The target was a bacterial thioesterase domain-containing protein.

Target sequence: MPEFKFSIPMKVRIDDLNYGNHVGYQIYLVYFQQARIAYLAQFGFSEMNINGYGMIISEANCRYKQELFFGDDIIIECRVSELKSKLFIMDYRIMKAAKICALGFTANMCFDYSKKRAVSLPHDFIRLIQEFEGIENK

Starting minibinder sequence: SITLRQVGPLSDSSIERQLVPAELYNEETGEWKKLYLYWYRENGRWKVKMLNEEEAEVIRKEMES

The two are predicted to dock like this:
């Protein structure tokens, strides 16, 4: 089981539901985003400012294990599992009590919006993530 | 189980809305279908809708204006 050091709690809202009265598949990606934003904020970063750069997400993936319903109390766990020269992979896990409800990942890059190109991950970003997660740069 | 995969980049900095291709895959049946995720900001929050091709085309044309 992957180790997650960071998480946020949340309660499923009525607006999150589809016609089948459970959380829509696409909404889980919003839950991942909320956890990612909170994760970055630990270090004083945001999705618009990682040492002066923004970020883009080149891929997002969610594997659904259990449905979520209005009023459910869930925990959204996330971590950085890989650091590469321009890319960092974040893993996510959504828990309801002791049950895994979803597993996923995003492939993320730092991005220079003025030059419209991906850039190498800033050294300070890498250092802080390595210290927090206990991982090596690949 | 069901897997949703968003294909292609999502830019977060200066955009108010973005249309991104995606796929749903059913591992038990081997079936997949193409769809689109429409991301937009509303009242300071990101929101997302799942759209079919016809719905995506309507949004795409609106974004061109």

All structures and changes in binding described here were predicted by computation, and none was measured.

The first trial changed L to V at position 37, in the binder's third strand, where the leucine only grazed target Q26 and L29. The variant was predicted to lose much of its affinity, and the starting sequence remained the working design, the best so far and the basis for each trial. No reliable complex was obtained. Such faint contacts did not explain the loss, although the leucine may have supported the binder's own fold.

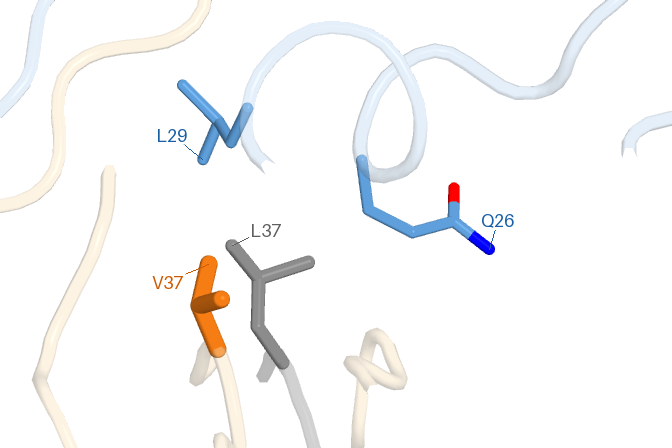
L to V at binder position 37 beside target Q26 and L29, with the old side chain gray, the new one orange and target residues blue. In every panel, a dashed line is a polar contact in that particular model; the text goes by what most predictions agree on, which may be fewer bonds.

The second trial changed I to M at position 2, in the binder's first strand. The isoleucine lay against target Y25 and Y64 and shared a backbone hydrogen bond with Y64. The substitution left predicted affinity about the same and was not retained. Methionine kept the Y25 contact and the backbone bond, suggesting that the lost packing against Y64 mattered little.

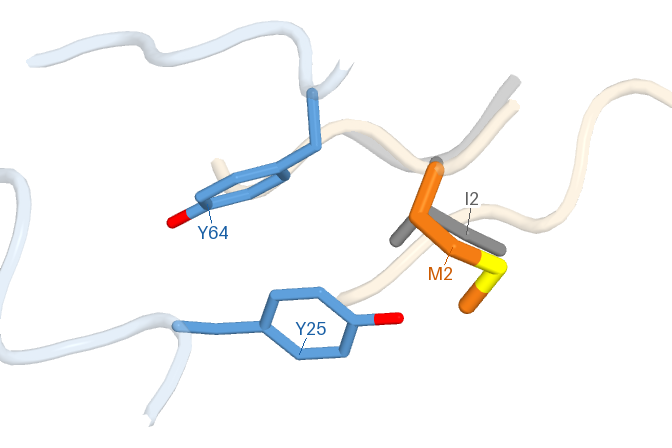
I to M at binder position 2, with target Y25 and Y64.

The third trial combined L to S at position 4, D to W at position 12, R to W at position 45 and K to T at position 49. Binder L4 had rested against target Y25, L29 and Y64, with a backbone bond to C62. Binder D12 had lightly touched target M55 and Y113, R45 had sat near the like-charged target R13, and K49 had brushed target Q26. This binder fell far short of the working design in predicted binding and was discarded.

Binder S4 kept the C62 bond and hydrogen-bonded to target N61 and Y64, but no longer packed against Y25 or L29. Binder W12 met target I56, S58, M109 and F111, W45 met target I37, E47 and M48, and T49 remained marginal. Elsewhere, binder R5 lost its salt bridge to target E59, and binder W39 left target L29 and V30. Lost hydrophobic packing may have outweighed the new contacts, but no single substitution could be blamed.

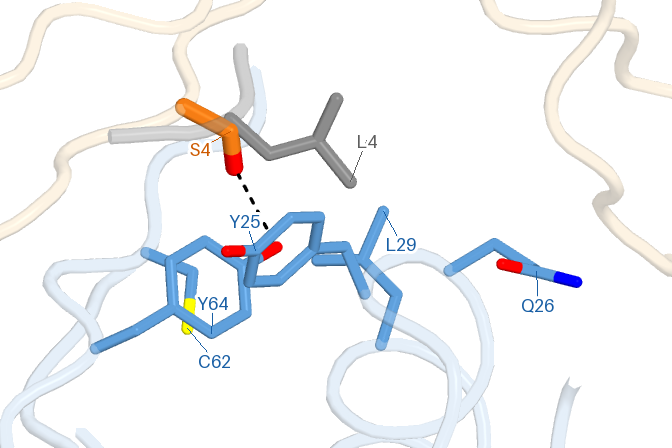
L to S at binder position 4, with target Y25, L29, C62 and Y64.

The fourth trial changed S to D at position 11, a binder loop residue in slight contact with target I56. Relative to the working design, the substitution made the predicted interaction stronger, and it was carried forward. The aspartate lay against target I56 and Y113 and hydrogen-bonded to Y113. Neighboring binder D12 gained a hydrogen bond to target Q33, a salt bridge to R36 and a backbone bond to M55. The carboxylate, a good acceptor for a tyrosine hydroxyl, probably helped to seat the whole loop.

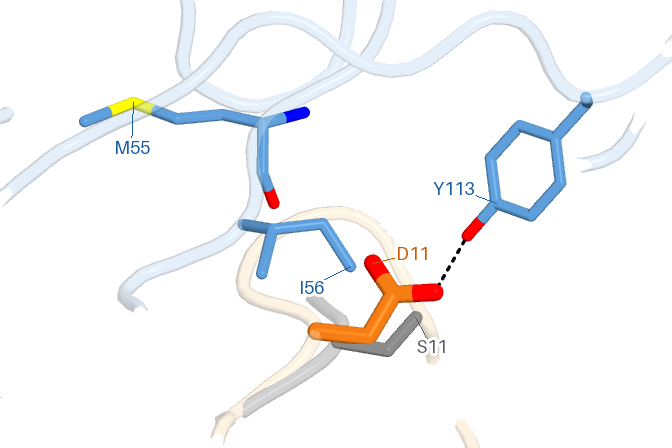
S to D at binder position 11, with target M55, I56 and Y113.

The fifth trial applied I to M at position 2 to the new working design, in which the isoleucine still contacted target Y25 and Y64. This had little effect on predicted binding and was set aside. Methionine again kept the Y25 contact and the backbone bond to Y64. Binder S1 lost its hydrogen bond to target R63, apparently at little cost.

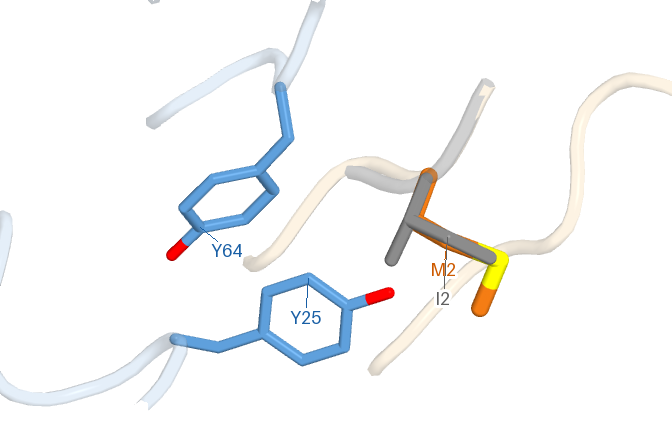
I to M at binder position 2, alongside target Y25 and Y64.

The sixth trial combined L to P at position 4, L to F at position 10, D to E at position 11 and L to V at position 37. Binder L4 and L10 had made backbone bonds to target C62 and I57, respectively, D11 had engaged target I56 and Y113, and L37 had grazed target Q26 and L29. The variant was expected to lose a great deal of affinity and was dropped. It had no dependable placement on the target. Proline lacks an amide hydrogen and could have disrupted strand pairing, but the valine had already been damaging alone in the first trial.

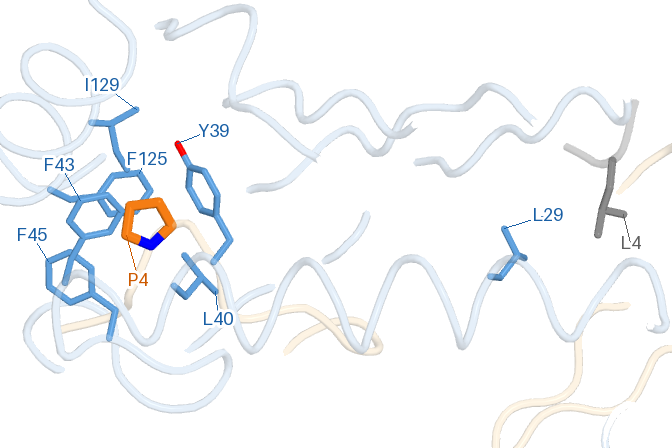
L to P at binder position 4, overlaid on the earlier design's pose, with target residues including L29, Y39 and L40.

The seventh trial changed R to S at position 5, where the binder's arginine formed a salt bridge with target E59. The substitution severely compromised predicted affinity and was rejected. Serine could not supply that charge pairing, but without a trustworthy complex the loss could not be assigned to the salt bridge itself.

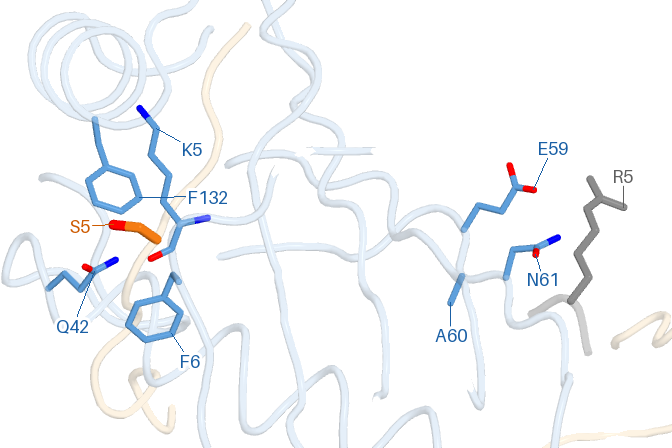
R to S at binder position 5, overlaid on the earlier design's pose, with target residues including E59, A60 and N61.

The eighth trial changed V to P at position 7, a residue of the binder's first strand that just reached target S58. This binder greatly underperformed the working design in predicted binding and was not kept. Its position on the target was unresolved. Since the valine made so little contact, a likely cause was distortion by proline of the strand that paired with the target.

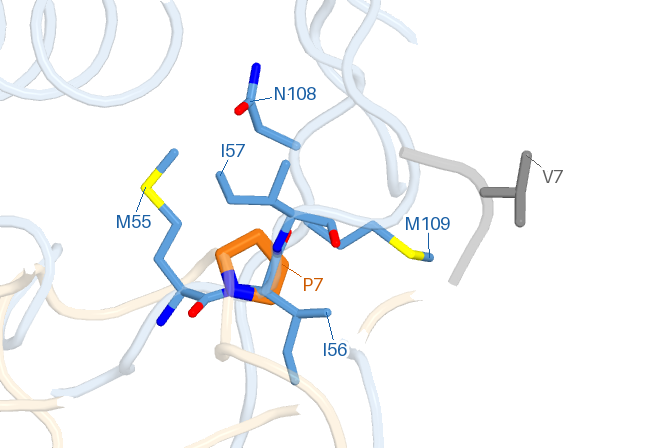
V to P at binder position 7, overlaid on the earlier design's pose, with target residues including M55, I56 and I57.

The ninth trial combined I to L at position 2, L to Y at position 4 and L to M at position 24. All of the original residues had contacted target Y25, with binder I2 also reaching target Y64 and binder L4 reaching both Y64 and L29. Together the substitutions made the predicted interaction far weaker, and they were discarded. No credible complex emerged. Tyrosine may have been too bulky for this hydrophobic cluster, although its effect was not isolated.

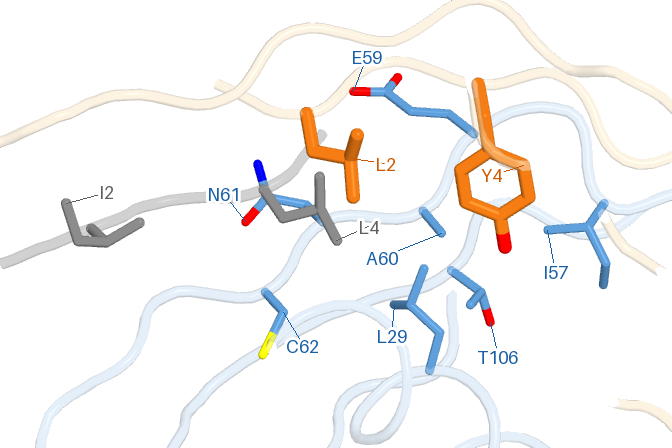
L to Y at binder position 4 and I to L at position 2, overlaid on the earlier design's pose, with target residues including L29, A60 and C62.

The tenth trial combined V to I at position 7, G to N at position 8 and M to L at position 50. Binder V7 had skimmed target S58, G8 had skimmed target I57 and S58, and M50 had rested on target Q26. The combination sharply weakened predicted binding and was dropped. The binder could not be placed reliably. Glycine may have allowed a close approach where the first strand gave way to the loop, but the contacts did not settle the cause.

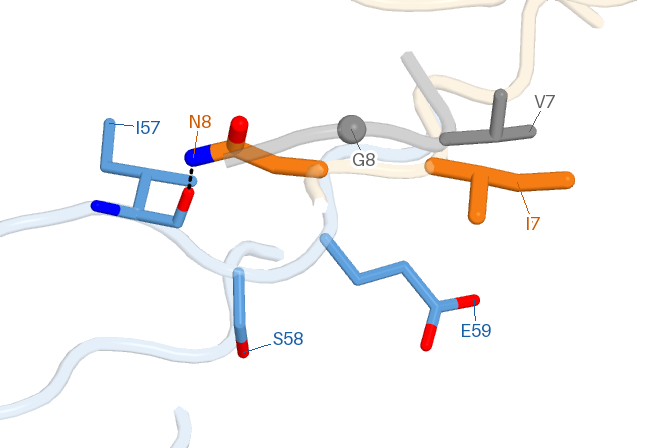
G to N at binder position 8 and V to I at position 7, with target I57, S58 and E59.

The eleventh trial changed D to L at position 11, where the binder's aspartate lay against target I56 and hydrogen-bonded to Y113. The variant was predicted to lose affinity, so the aspartate stayed. Leucine contacted target I57 instead. Although binder G8 gained a backbone bond to target S58, binder D12 lost its hold on target Q33 and M55. This partial reversal of the fourth trial supported the inference that the Y113 hydrogen bond positioned the loop.

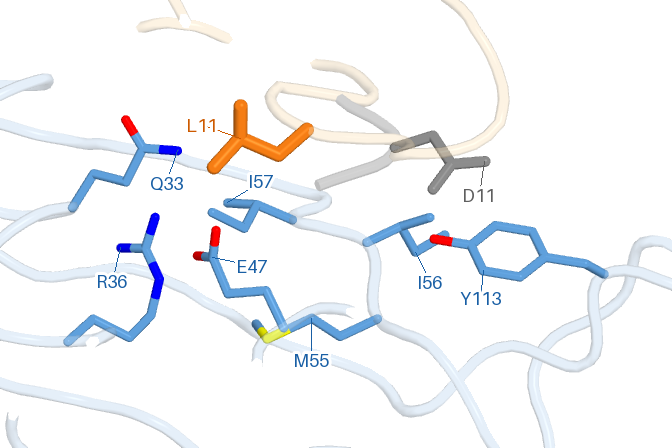
D to L at binder position 11, with target residues including M55, I56, I57 and Y113.

The twelfth trial changed Q to K at position 6, where the binder's glutamine packed against target A60 and shared a backbone bond with it. The substitution badly compromised predicted affinity and was rejected. No binding arrangement could be established. A charged amine may have been costly to bury beside the nonpolar alanine.

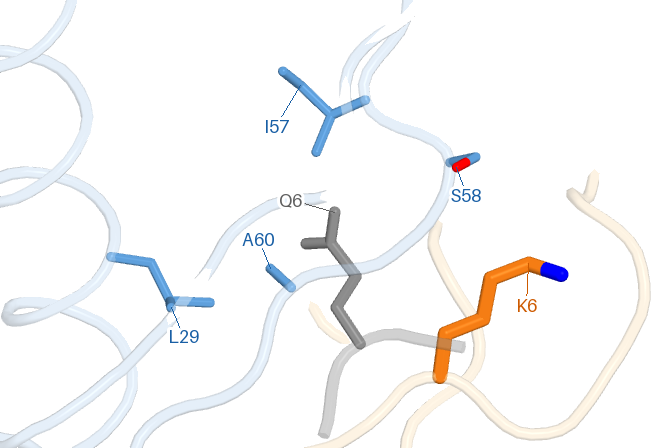
Q to K at binder position 6, overlaid on the earlier design's pose, with target L29, I57, S58 and A60.

The thirteenth trial changed Q to D at position 6, the same binder site against target A60. This binder also fell far below the working design in predicted binding and was discarded. Again there was no dependable complex. The two trials suggested that the site disfavored charge of either sign, although aspartate's poor fit to strands could also have contributed.

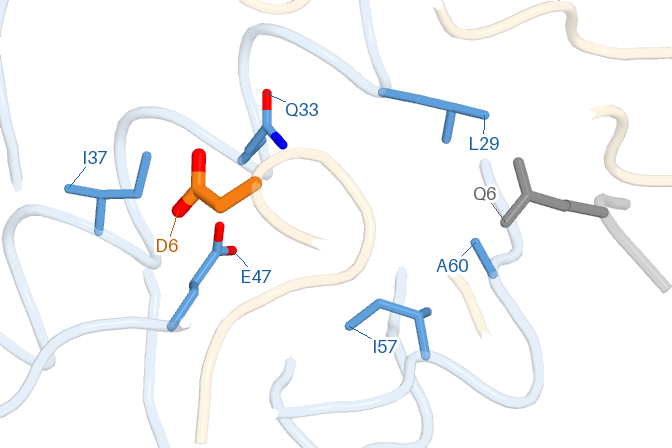
Q to D at binder position 6, overlaid on the earlier design's pose, with target residues including L29, I57 and A60.

The fourteenth trial combined I to L at position 2, T to Y at position 3, E to R at position 27 and L to Y at position 37. Binder I2 had contacted target Y25 and Y64, and T3 had run loosely along target N61 to Y64. Binder E27 had formed a salt bridge with target R63, and L37 had grazed target Q26 and L29. The predicted interaction became much weaker, and nothing was retained. The binder's placement was uncertain. Reversing the charge opposite R63 could have introduced repulsion, but the substitutions could not be separated.

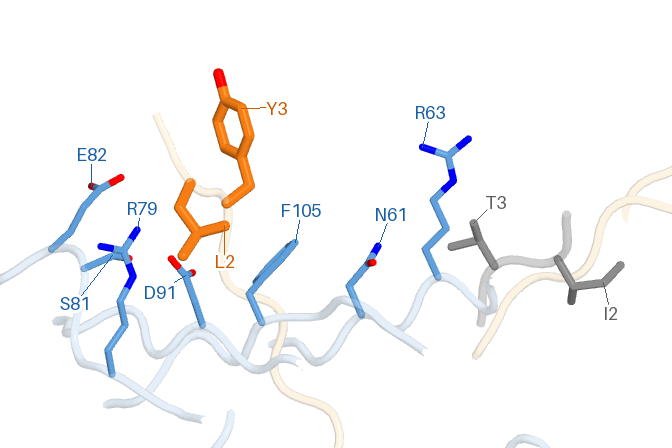
I to L at binder position 2 and T to Y at position 3, overlaid on the earlier design's pose, with target residues including N61 and R63.

The fifteenth trial changed I to F at position 2, the binder residue against target Y25 and Y64. Predicted binding was essentially unchanged, and isoleucine was kept. Like methionine, phenylalanine preserved the Y25 contact and the backbone bond to Y64, while the bond from binder S1 to target R63 disappeared. The position seemed to accept hydrophobic side chains of quite different shapes.

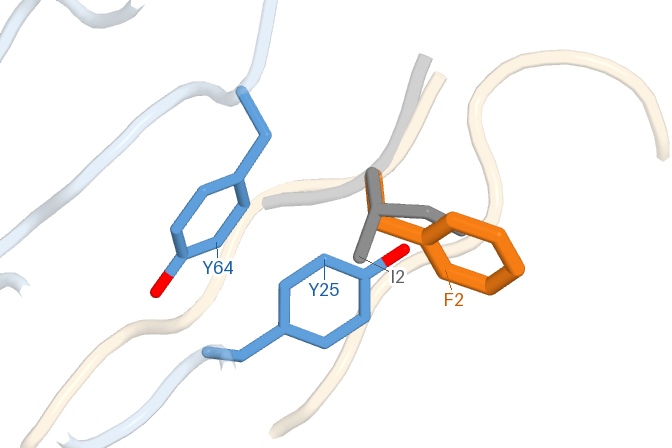
I to F at binder position 2, with target Y25 and Y64.

The sixteenth trial changed D to I at position 12. The binder's aspartate had bonded to target Q33, R36 and the M55 backbone, but it also lay against M55, I57 and the like-charged E47. The variant was predicted to gain affinity and became the working design. Isoleucine kept the backbone bond and packed against target E47 and I57, while binder M50 gained contact with target Y25. Removing a negative charge beside E47 probably more than repaid the lost bonds to Q33 and R36.

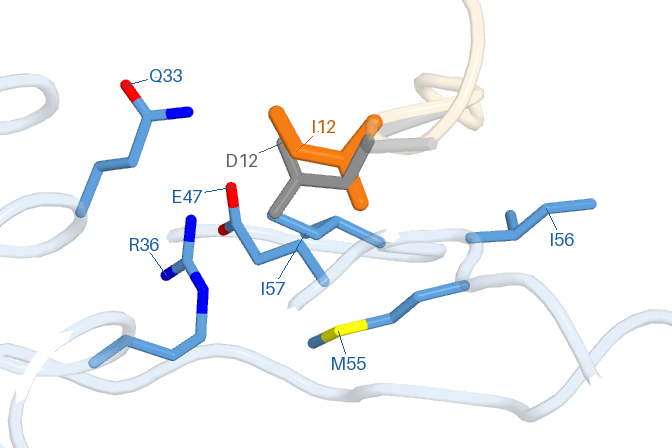
D to I at binder position 12, with target residues including Q33, R36, E47 and I57.

The seventeenth trial combined R to N at position 5, I to Q at position 12 and W to S at position 46. Binder R5 had paired with target E59, I12 had contacted target E47, I57 and the M55 backbone, and W46 had leaned on target Q33. The substitutions boosted predicted affinity, and all were carried forward.

Binder N5 hydrogen-bonded to target N61, and S46 to target Q33. Binder Q12 kept its predecessor's contacts and added a hydrogen bond to target E47, while binder R45 sat near the like-charged target R13. Neutral hydrogen-bonding groups appeared to suit these sites, though none could be credited individually. The E59 salt bridge was evidently dispensable here, so its absence alone was unlikely to explain the seventh trial.

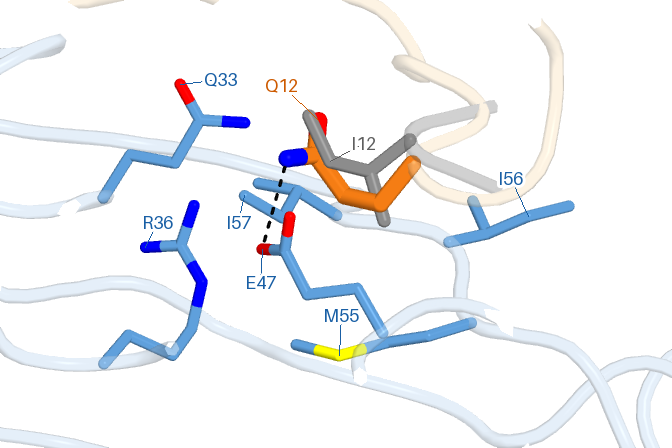
I to Q at binder position 12, with target residues including E47, M55 and I57.

The eighteenth trial combined Q to Y at position 6, L to M at position 10 and W to F at position 39. Binder Q6 and L10 had made backbone bonds to target A60 and I57, respectively, and W39 had covered target L29 and V30. This binder was far inferior to the working design in predicted binding and was rejected.

The backbone bonds survived, and binder Y6 additionally reached target L29 and I57. However, binder F39 only brushed L29, and D11 lost its packing against target I56. The smaller ring at position 39 may have left the target helix poorly covered, or the tyrosine may have crowded the interface.

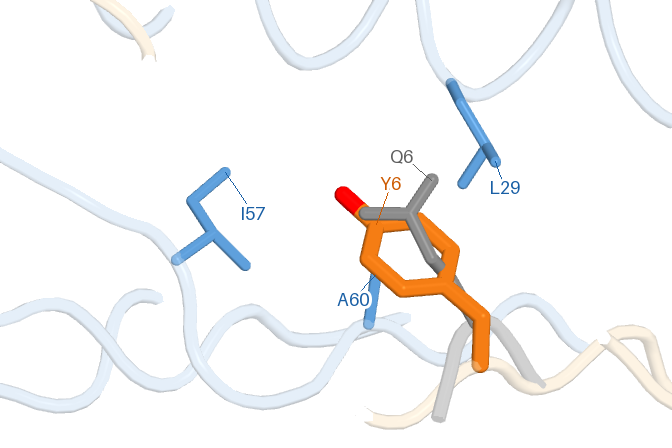
Q to Y at binder position 6, with target L29, I57 and A60.

The nineteenth trial combined I to M at position 2, Q to M at position 6, Q to P at position 12 and R to E at position 45. Binder I2 had contacted target Y25 and Y64, Q6 had contacted target A60, Q12 had engaged target E47, M55 and I57, and R45 had faced target R13. Relative to the working design, the predicted interaction was stronger, and all the substitutions were retained.

Binder E45 replaced the like-charge pairing with a salt bridge to target R13, while M2 and M6 preserved their backbone bonds. Binder P12 gave up the hydrogen bonds to target E47 and M55 but kept the packing, and its backbone bonded to target Q33. Elsewhere, binder T3, G8 and L10 gained contacts with target R63, S58 and I57, respectively. The contacts of binder L4 with target Y25, N5 with N61 and D11 with I56 were lost. Charge complementarity and a nonpolar side chain beside A60 were plausible contributors, but neither was tested alone.

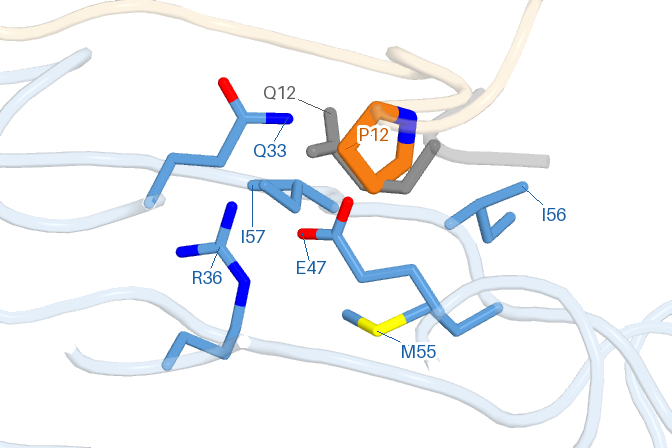
Q to P at binder position 12, with target residues including Q33, E47, M55 and I57.

This variant was the best design overall, with a confidently modelled interface and far better predicted binding than the start. It carried M2, N5, M6, D11, P12, E45 and S46 in place of the original residues.

Final sequence: SMTLNMVGPLDPSSIERQLVPAELYNEETGEWKKLYLYWYRENGESKVKMLNEEEAEVIRKEMES

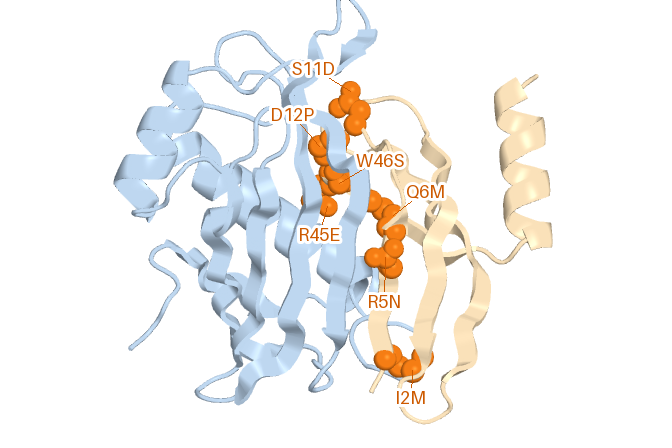
The whole final complex, with the target pale blue, the binder pale orange and side chains that differ from the start as orange spheres.

The predictions favored a binder that paired its backbone with the target's strand, with positions 2, 4, 6, 8 and 10 bonding to target Y64, C62, A60, S58 and I57, respectively. Position 2 accepted isoleucine, methionine or phenylalanine against target Y25, and position 6 suited uncharged glutamine or methionine. Binder L4, L24, W39, V48 and M50 covered the target helix from Y25 to V30, although their individual contributions were not isolated.

In the binder's loop, the clearest preferences were for aspartate at position 11, hydrogen-bonded to target Y113, and a modestly sized, uncharged residue at position 12 beside target E47 and I57. Glutamate at position 45 opposite target R13 and serine at position 46 beside target Q33 were also favored, but only as parts of combinations. The predictions disfavored proline within the first strand, charge at position 6, serine at position 5 and leucine at position 11. They also disfavored valine at position 37, even though the leucine it replaced scarcely met the target.